How can a binder grip a surface that mixes greasy side chains with many positive charges? The largely helical site on this DUF1549 domain-containing protein from Bythopirellula poses that problem: covering its nonpolar groups also risks stripping water from nearby arginines and lysines. The structures here are computed rather than measured, so every effect on binding is a prediction too.

The target sequence is MVALLCFCILPTNGQQSIGPDTQQGRQLSLKQQLTLGLKAVTPSDKEFIDLVVLRVEQGKLPRSLVDSTFLWARQRADAKSYSRSLRPMVYFKPGLIARTKKLHIEL

The starting binder, a nanobody (VHH), is QVQLQESGGGLVQAGGSLRLSCAASGSTVSLELMGWYRQAPGKQRELVAVIIDTYPAYADSVKGRFTISRDNAKNTVYLQMDSLRPEDTAVYYCNAVPEGNPRLDYWGQGTQVTVSS

Backbone model:
């Protein structure tokens, strides 16, 4: 059994689910990931997510920063110290803004 | 250990304003997040507002009426509450989370806000 199927394999370059030349799938996946995972329900939340997705697509906002902030925001909202569930979006937006400012990345 | 002390609560008529303050003491580590929660009788504690560095976020029910701010030099967070409604009646709790330990929360003892009709 060839663990060689570990696939540095070219056809999945940037695509655990979608090919590299179909950026539409990855952007919809990122938008869906953020919308669902942050429980974004208001128009303001969705506008911010659209901005984030656009900046990642333009190469101006590192995807890794978005991903780490997303995971951090979810961990915060899932903490049981508050005795109730919170929407991770309330942490994601100010968290990402603060982190991008520290790195001199404009949103 | 961080100790949080709220002040500024009280009785106010609907449409009025109050400003809550929460001073943090005893911390040798930076507080990444500060915030305000509230709990009305018979209800679960709910988020009102949070602030990370100087960047705020709000619960939908208070957007446009409440403003959270922070004075990092004084380790103090504020909640300006305008256009108060009877539904805002609750005990308001200050919350803080240290940098580097996201599961550790500090809580104040709470301050009562009562908004009369």
């Amino acid at each position: 059994m060839v663990a060689l199927l570990c696939f540095c394999i070219l056809p999945t370059n940037g695509q655990q689910s979608i090919g590299p030349d179909t950026q539409q799938g990855r952007q919809l996946s990122l938008k869906q990931q953020l919308t669902l995972g942050l429980k974004a329900v208001t128009p303001s939340d969705k506008e911010f997510i659209d901005l984030v997705v656009l900046r990642v697509e333009q190469g101006k906002l590192p995807r890794s920063l978005v991903d780490s902030t997303f995971l951090w925001a979810r961990q915060r909202a899932d903490a049981k110290s508050y005795s109730r569930s919170l929407r991770p979006m309330v942490y994601f937006k100010p968290g990402l803004i603060a982190r991008t400012k520290k790195l001199h990345i404009e949103l | 250990q961080v100790q949080l002390q709220e002040s500024g609560g009280g009785l106010v008529q609907a449409g009025g304003s109050l400003r809550l303050s929460c001073a943090a003491s005893g911390s040798t580590v930076s507080l990444e997040l500060m915030g305000w929660y509230r709990q009305a009788p018979g209800k679960q504690r709910e988020l009102v507002a949070v602030i990370i560095d100087t960047y705020p976020a709000y619960a939908d029910s208070v957007k446009g009426r409440f403003t959270i701010s922070r004075d990092n030099a004084k380790n103090t967070v504020y909640l300006q509450m305008d256009s108060l409604r009877p539904e805002d009646t609750a005990v308001y709790y200050c919350n803080a989370v240290p940098e580097g330990n996201p599961r550790l929360d500090y809580w104040g003892q709470g301050t009562q806000v009562t908004v009369s009709s």

Numbering runs sequentially along each chain. Every edit is to the binder, and each variant is built from and compared with the working design, the best so far.

## Position 97

What does V97D do in CDR3? Predicted affinity increases, and the edit is kept. Valine rests against target R76; aspartate preserves that contact and adds salt bridges to target R76 and K80, while binder N95 gains a hydrogen bond to that lysine. A short acidic side chain probably suits this basic patch.

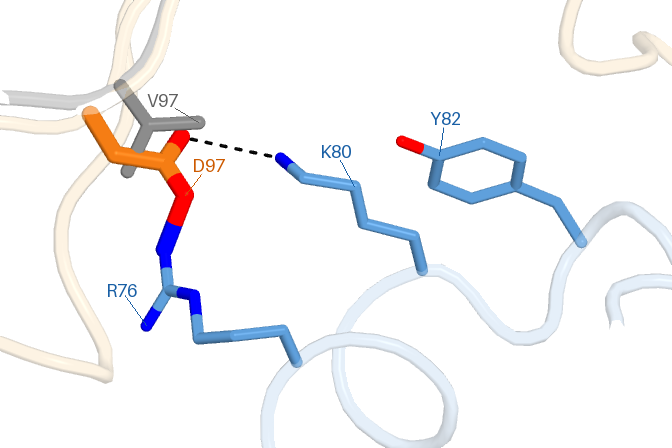
V97D beside target R76, K80 and Y82, with the old side chain gray, the new one orange and target residues blue. In every panel, a dashed line is a polar contact in that particular model; the discussion ignores those that don't recur across predictions.

## Positions 33 and 102

What about L33T in CDR1 with P102Y in CDR3? Predicted affinity decreases sharply. In the working design, leucine lies against target Y91 and the proline backbone hydrogen-bonds to target R76. The variant cannot be placed reliably, so lost nonpolar contact and altered loop shape are only possible explanations.

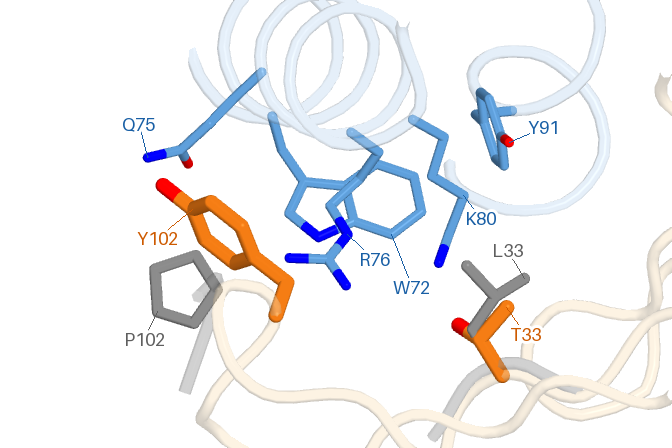
L33T and P102Y on the earlier pose, near target W72, R76 and Y91.

## Positions 33 and 55

How does L33E fare alongside Y55L in CDR2? The pair brings a large decrease in predicted affinity. Glutamate still touches target Y91 and gains a salt bridge to target R76. Leucine keeps the tyrosine's contacts with target P94 and I97 but loses A98 and K101. Reduced helix coverage, or the cost of burying glutamate, may outweigh the new bridge.

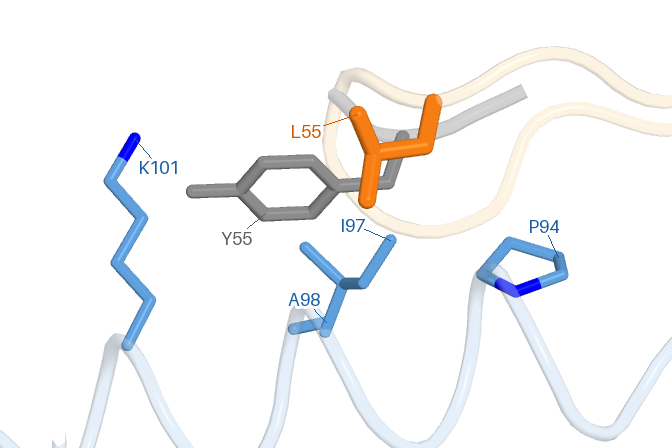
Y55L with target P94, I97, A98 and K101.

## Positions 57 and 103

What follows from A57S in CDR2 and R103F in CDR3? Together they increase predicted affinity, and both carry forward. Serine retains alanine's contacts with target V90 and P94 and adds a hydrogen bond to that valine's backbone. Binder R103 only grazes target R76, and phenylalanine finds no lasting partner. Either the new bond or the removal of positive charge could help.

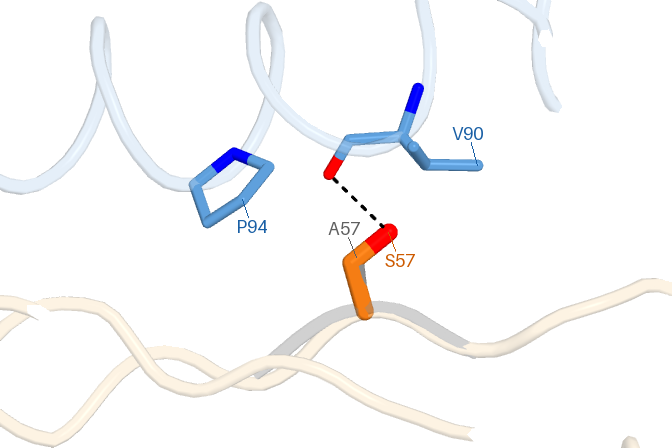
A57S beside target V90 and P94.

## Positions 52 and 56

What if CDR2 takes I52W and P56A? Predicted affinity decreases greatly. Isoleucine sits against target W72, P94 and A98, whereas tryptophan, in a different binding pose, meets a patch including target P62, L65 and L103 and hydrogen-bonds to target S64. Position 56 loses its faint contact with target P94. The bulky indole may not fit the original site.

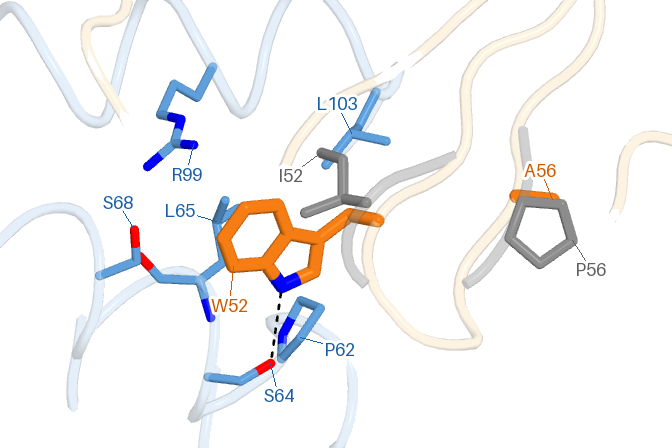
I52W and P56A near target P62, S64, L65 and L103, with the old binder laid onto the new pose.

## Positions 52 and 97

How do I52L and D97W work together? There is a steep decrease in predicted affinity, and no dependable pose emerges. Tryptophan cannot replace aspartate's salt bridge to target R76, and leucine changes the shape offered to target W72, P94 and A98. Either could contribute.

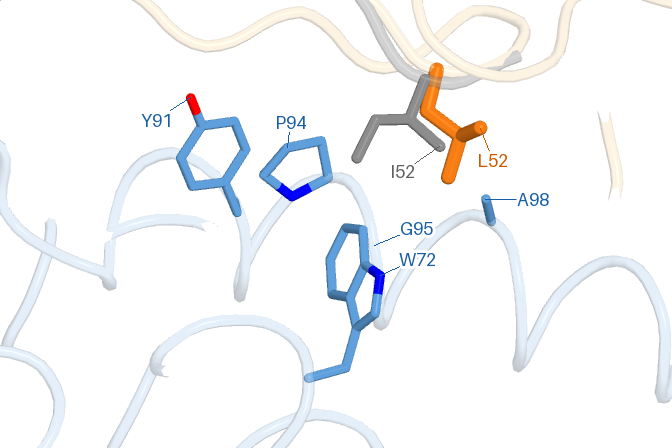
I52L on the earlier pose, near target W72, P94 and A98.

## Position 100

What does G100D do in CDR3? Predicted affinity is essentially unchanged, so glycine stays. Neither residue holds a contact with the target, suggesting that extra negative charge achieves little without a partner.

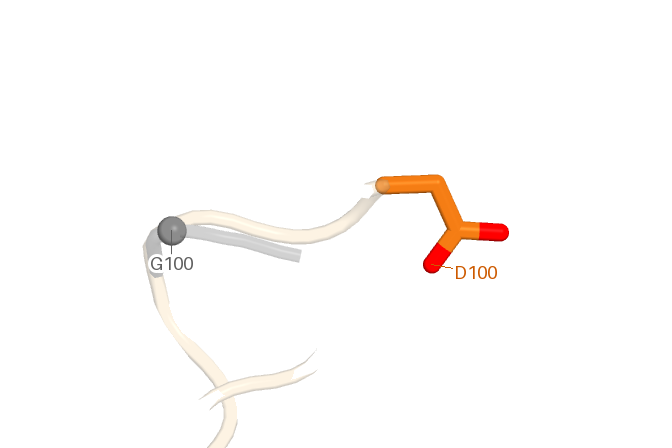
G100D with the old binder laid onto the new pose and no target residue near enough to draw.

## Positions 52 and 97 again

And I52L paired with D97E? Predicted affinity decreases markedly. Glutamate keeps the salt bridge to target R76, bridges to target K80 and hydrogen-bonds to target Y91. Leucine holds target P94 but loses W72 and A98. Its different branching, or the longer acid, may fit poorly, but the contacts do not settle the cause.

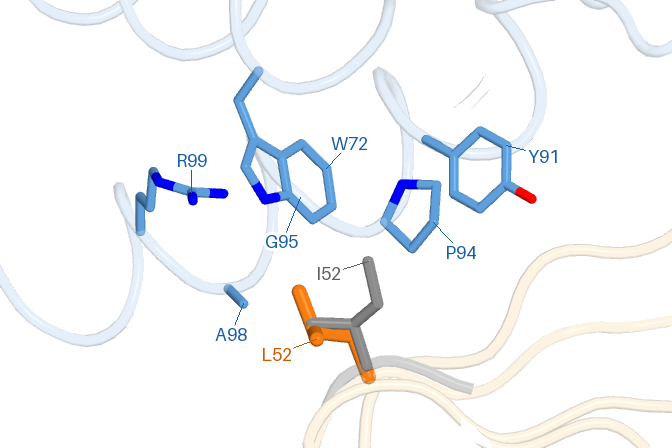
I52L with target W72, Y91, P94 and A98.

## Position 105

What happens with D105R in CDR3? It causes a large decrease in predicted affinity. Aspartate forms a salt bridge with target K80, while the arginine variant has no reliable pose. Repulsion from the basic patch is a plausible reason.

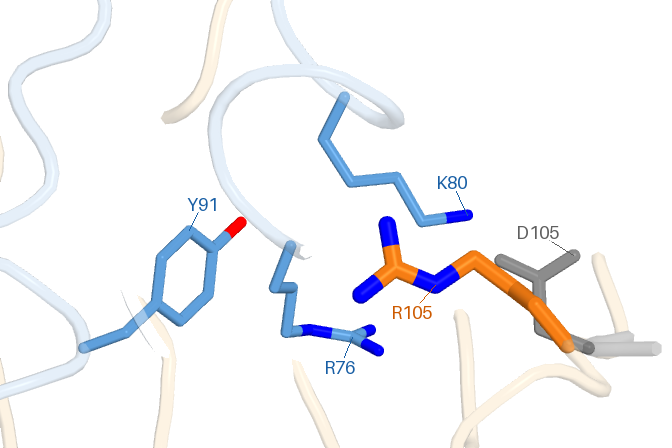
D105R on the earlier pose, near target R76, K80 and Y91.

## Position 95

How does N95R fare at the base of CDR3? Predicted affinity decreases strongly. Asparagine only brushes target K80 in the working design; arginine meets target L86 in a shifted pose. New contacts appear, including a salt bridge from binder E32 to target R76, but binder Y37 loses target K80 and Y91, and binder R45 loses target Y82. The long cation seems to unseat the framework.

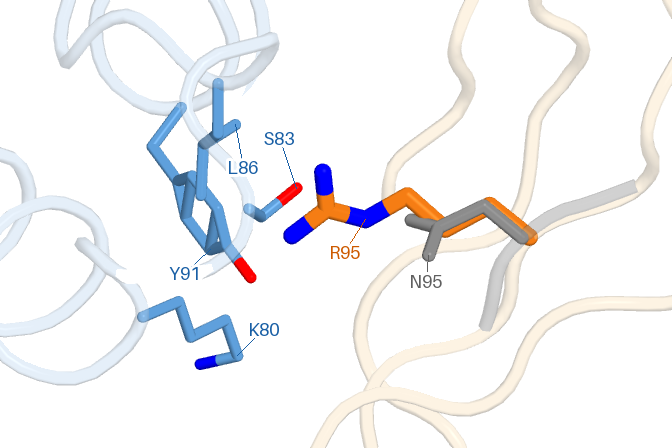
N95R near target K80, L86 and Y91, with the old binder laid onto the new pose.

## Position 97 again

What does D97Y do alone? Predicted affinity decreases steeply. Tyrosine removes the charge that pairs with target R76, and no trustworthy pose is found. This supports a preference for a small acid here, though added bulk and lost charge cannot be separated.

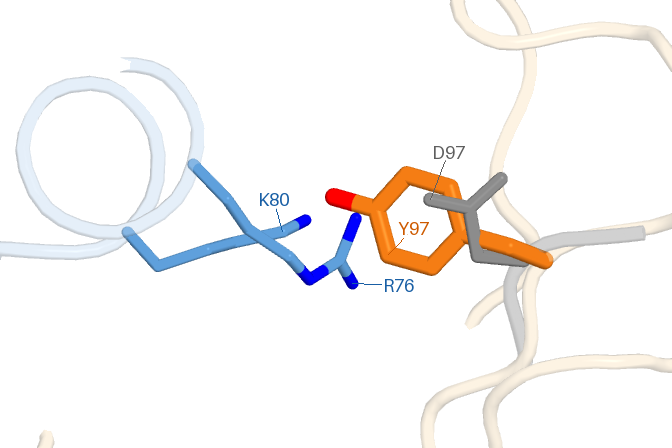
D97Y on the earlier pose, beside target R76 and K80.

## Position 101

What comes of N101Q in CDR3? Predicted affinity increases, and glutamine joins the working design. The side chain grows by one methylene, but neither amide touches the target consistently, so the contacts leave the gain unexplained.

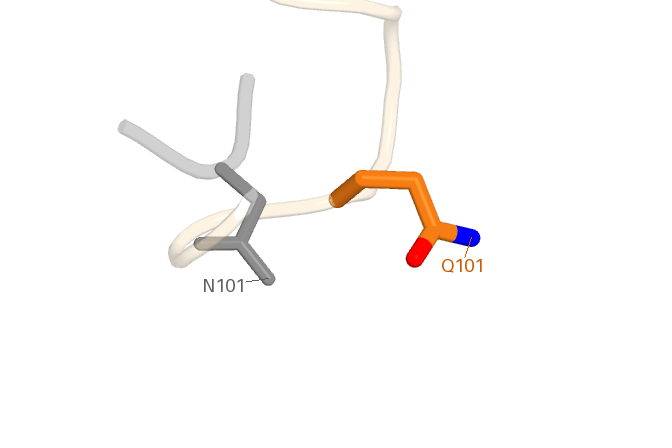
N101Q, with no target residue near enough to draw.

## Positions 55 and 102

What if Y55R accompanies P102M? A sharp decrease in predicted affinity follows, with no dependable pose. Tyrosine spans target P94, I97, A98 and K101, while the proline has no persistent contact at this stage. Arginine may pack poorly and repel that lysine, and methionine may loosen CDR3.

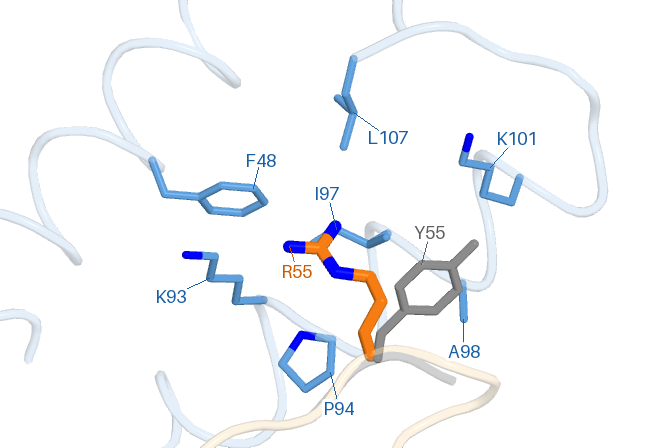
Y55R on the earlier pose, near target P94, I97, A98 and K101.

## Positions 52 and 105

How do I52A and D105Y fare? They increase predicted affinity, and both are kept. Of isoleucine's partners, alanine retains only target P94. Tyrosine trades the salt bridge to target K80 for packing against target A79 and K80, plausibly using the lysine's nonpolar stem.

Elsewhere, binder L33 reaches target W72, binder E32 pairs with target R99, and binder R45 forms a backbone hydrogen bond with target Y82, while binder D60 loses its bridge to target R87. The interface may settle more snugly, but neither edit can take sole credit.

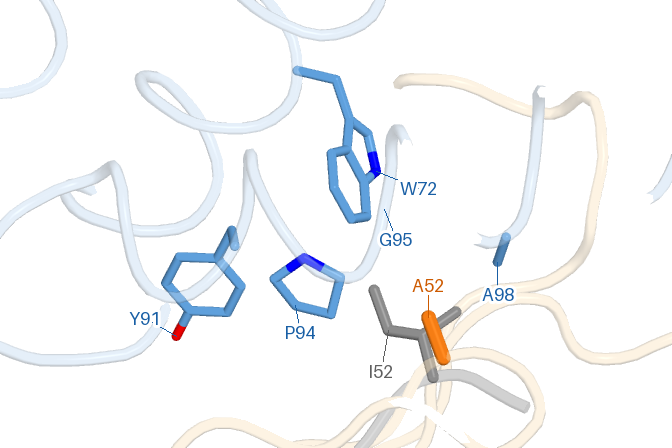
I52A with target W72, Y91, P94 and A98.

## Positions 33 and 105

What about L33D with Y105N? Predicted affinity decreases substantially. Aspartate gains a salt bridge to target R76 but gives up leucine's contacts with target W72 and Y91. Asparagine keeps target K80 and loses A79. Binder E32 gains contacts, yet binder R45, L47 and D53 lose polar links. The new charge pairs apparently cannot repay these losses.

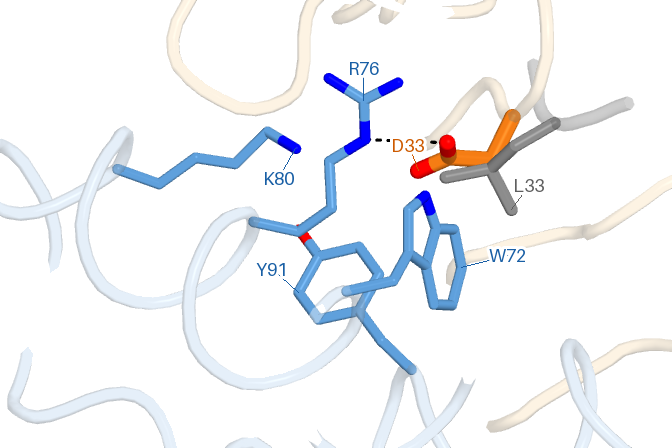
L33D with target W72, R76, K80 and Y91.

## Positions 57 and 105

What do S57N and Y105F change? Predicted affinity holds about level, and the working design stays. Asparagine reproduces serine's packing and its hydrogen bond to the target V90 backbone. Phenylalanine covers target A79 and K80 as tyrosine does, suggesting that the ring matters more than its hydroxyl.

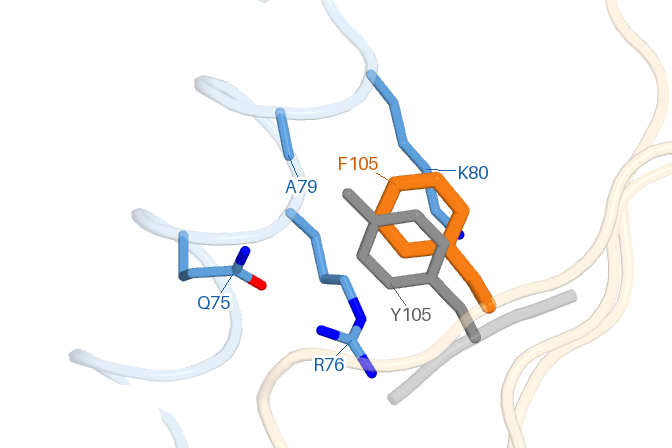
Y105F beside target Q75, R76, A79 and K80.

## The resulting design

The best design carries I52A, A57S, V97D, N101Q, R103F and D105Y. Its interface is modeled with confidence, and its predicted affinity is far above that of the starting binder.

Its sequence is QVQLQESGGGLVQAGGSLRLSCAASGSTVSLELMGWYRQAPGKQRELVAVIADTYPSYADSVKGRFTISRDNAKNTVYLQMDSLRPEDTAVYYCNADPEGQPFLYYWGQGTQVTVSS

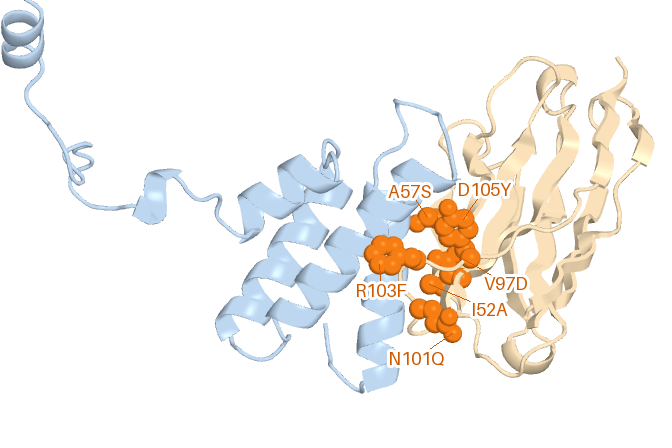
The whole complex, with the target pale blue, the binder pale orange and side chains changed from the start as orange spheres.

What does this target want from a binder? The predictions favor a short acid at binder position 97, facing target R76 and K80, with nonpolar packing nearby. They favor keeping L33 against target W72 and Y91, and Y55 along the target helix from P94 to K101, although both were only replaced in paired edits. Paired edits also support alanine at 52 together with an aromatic ring at 105, and a small hydrogen-bond donor at 57. Binder framework residues Y37, R45, L47 and W107 complete the modeled grip.

The predictions disfavor arginine at 95 or 105 and an aromatic ring at 97. Less directly, they argue against leucine or tryptophan at 52, leucine or arginine at 55, and polar residues at 33, even when these offer another salt bridge.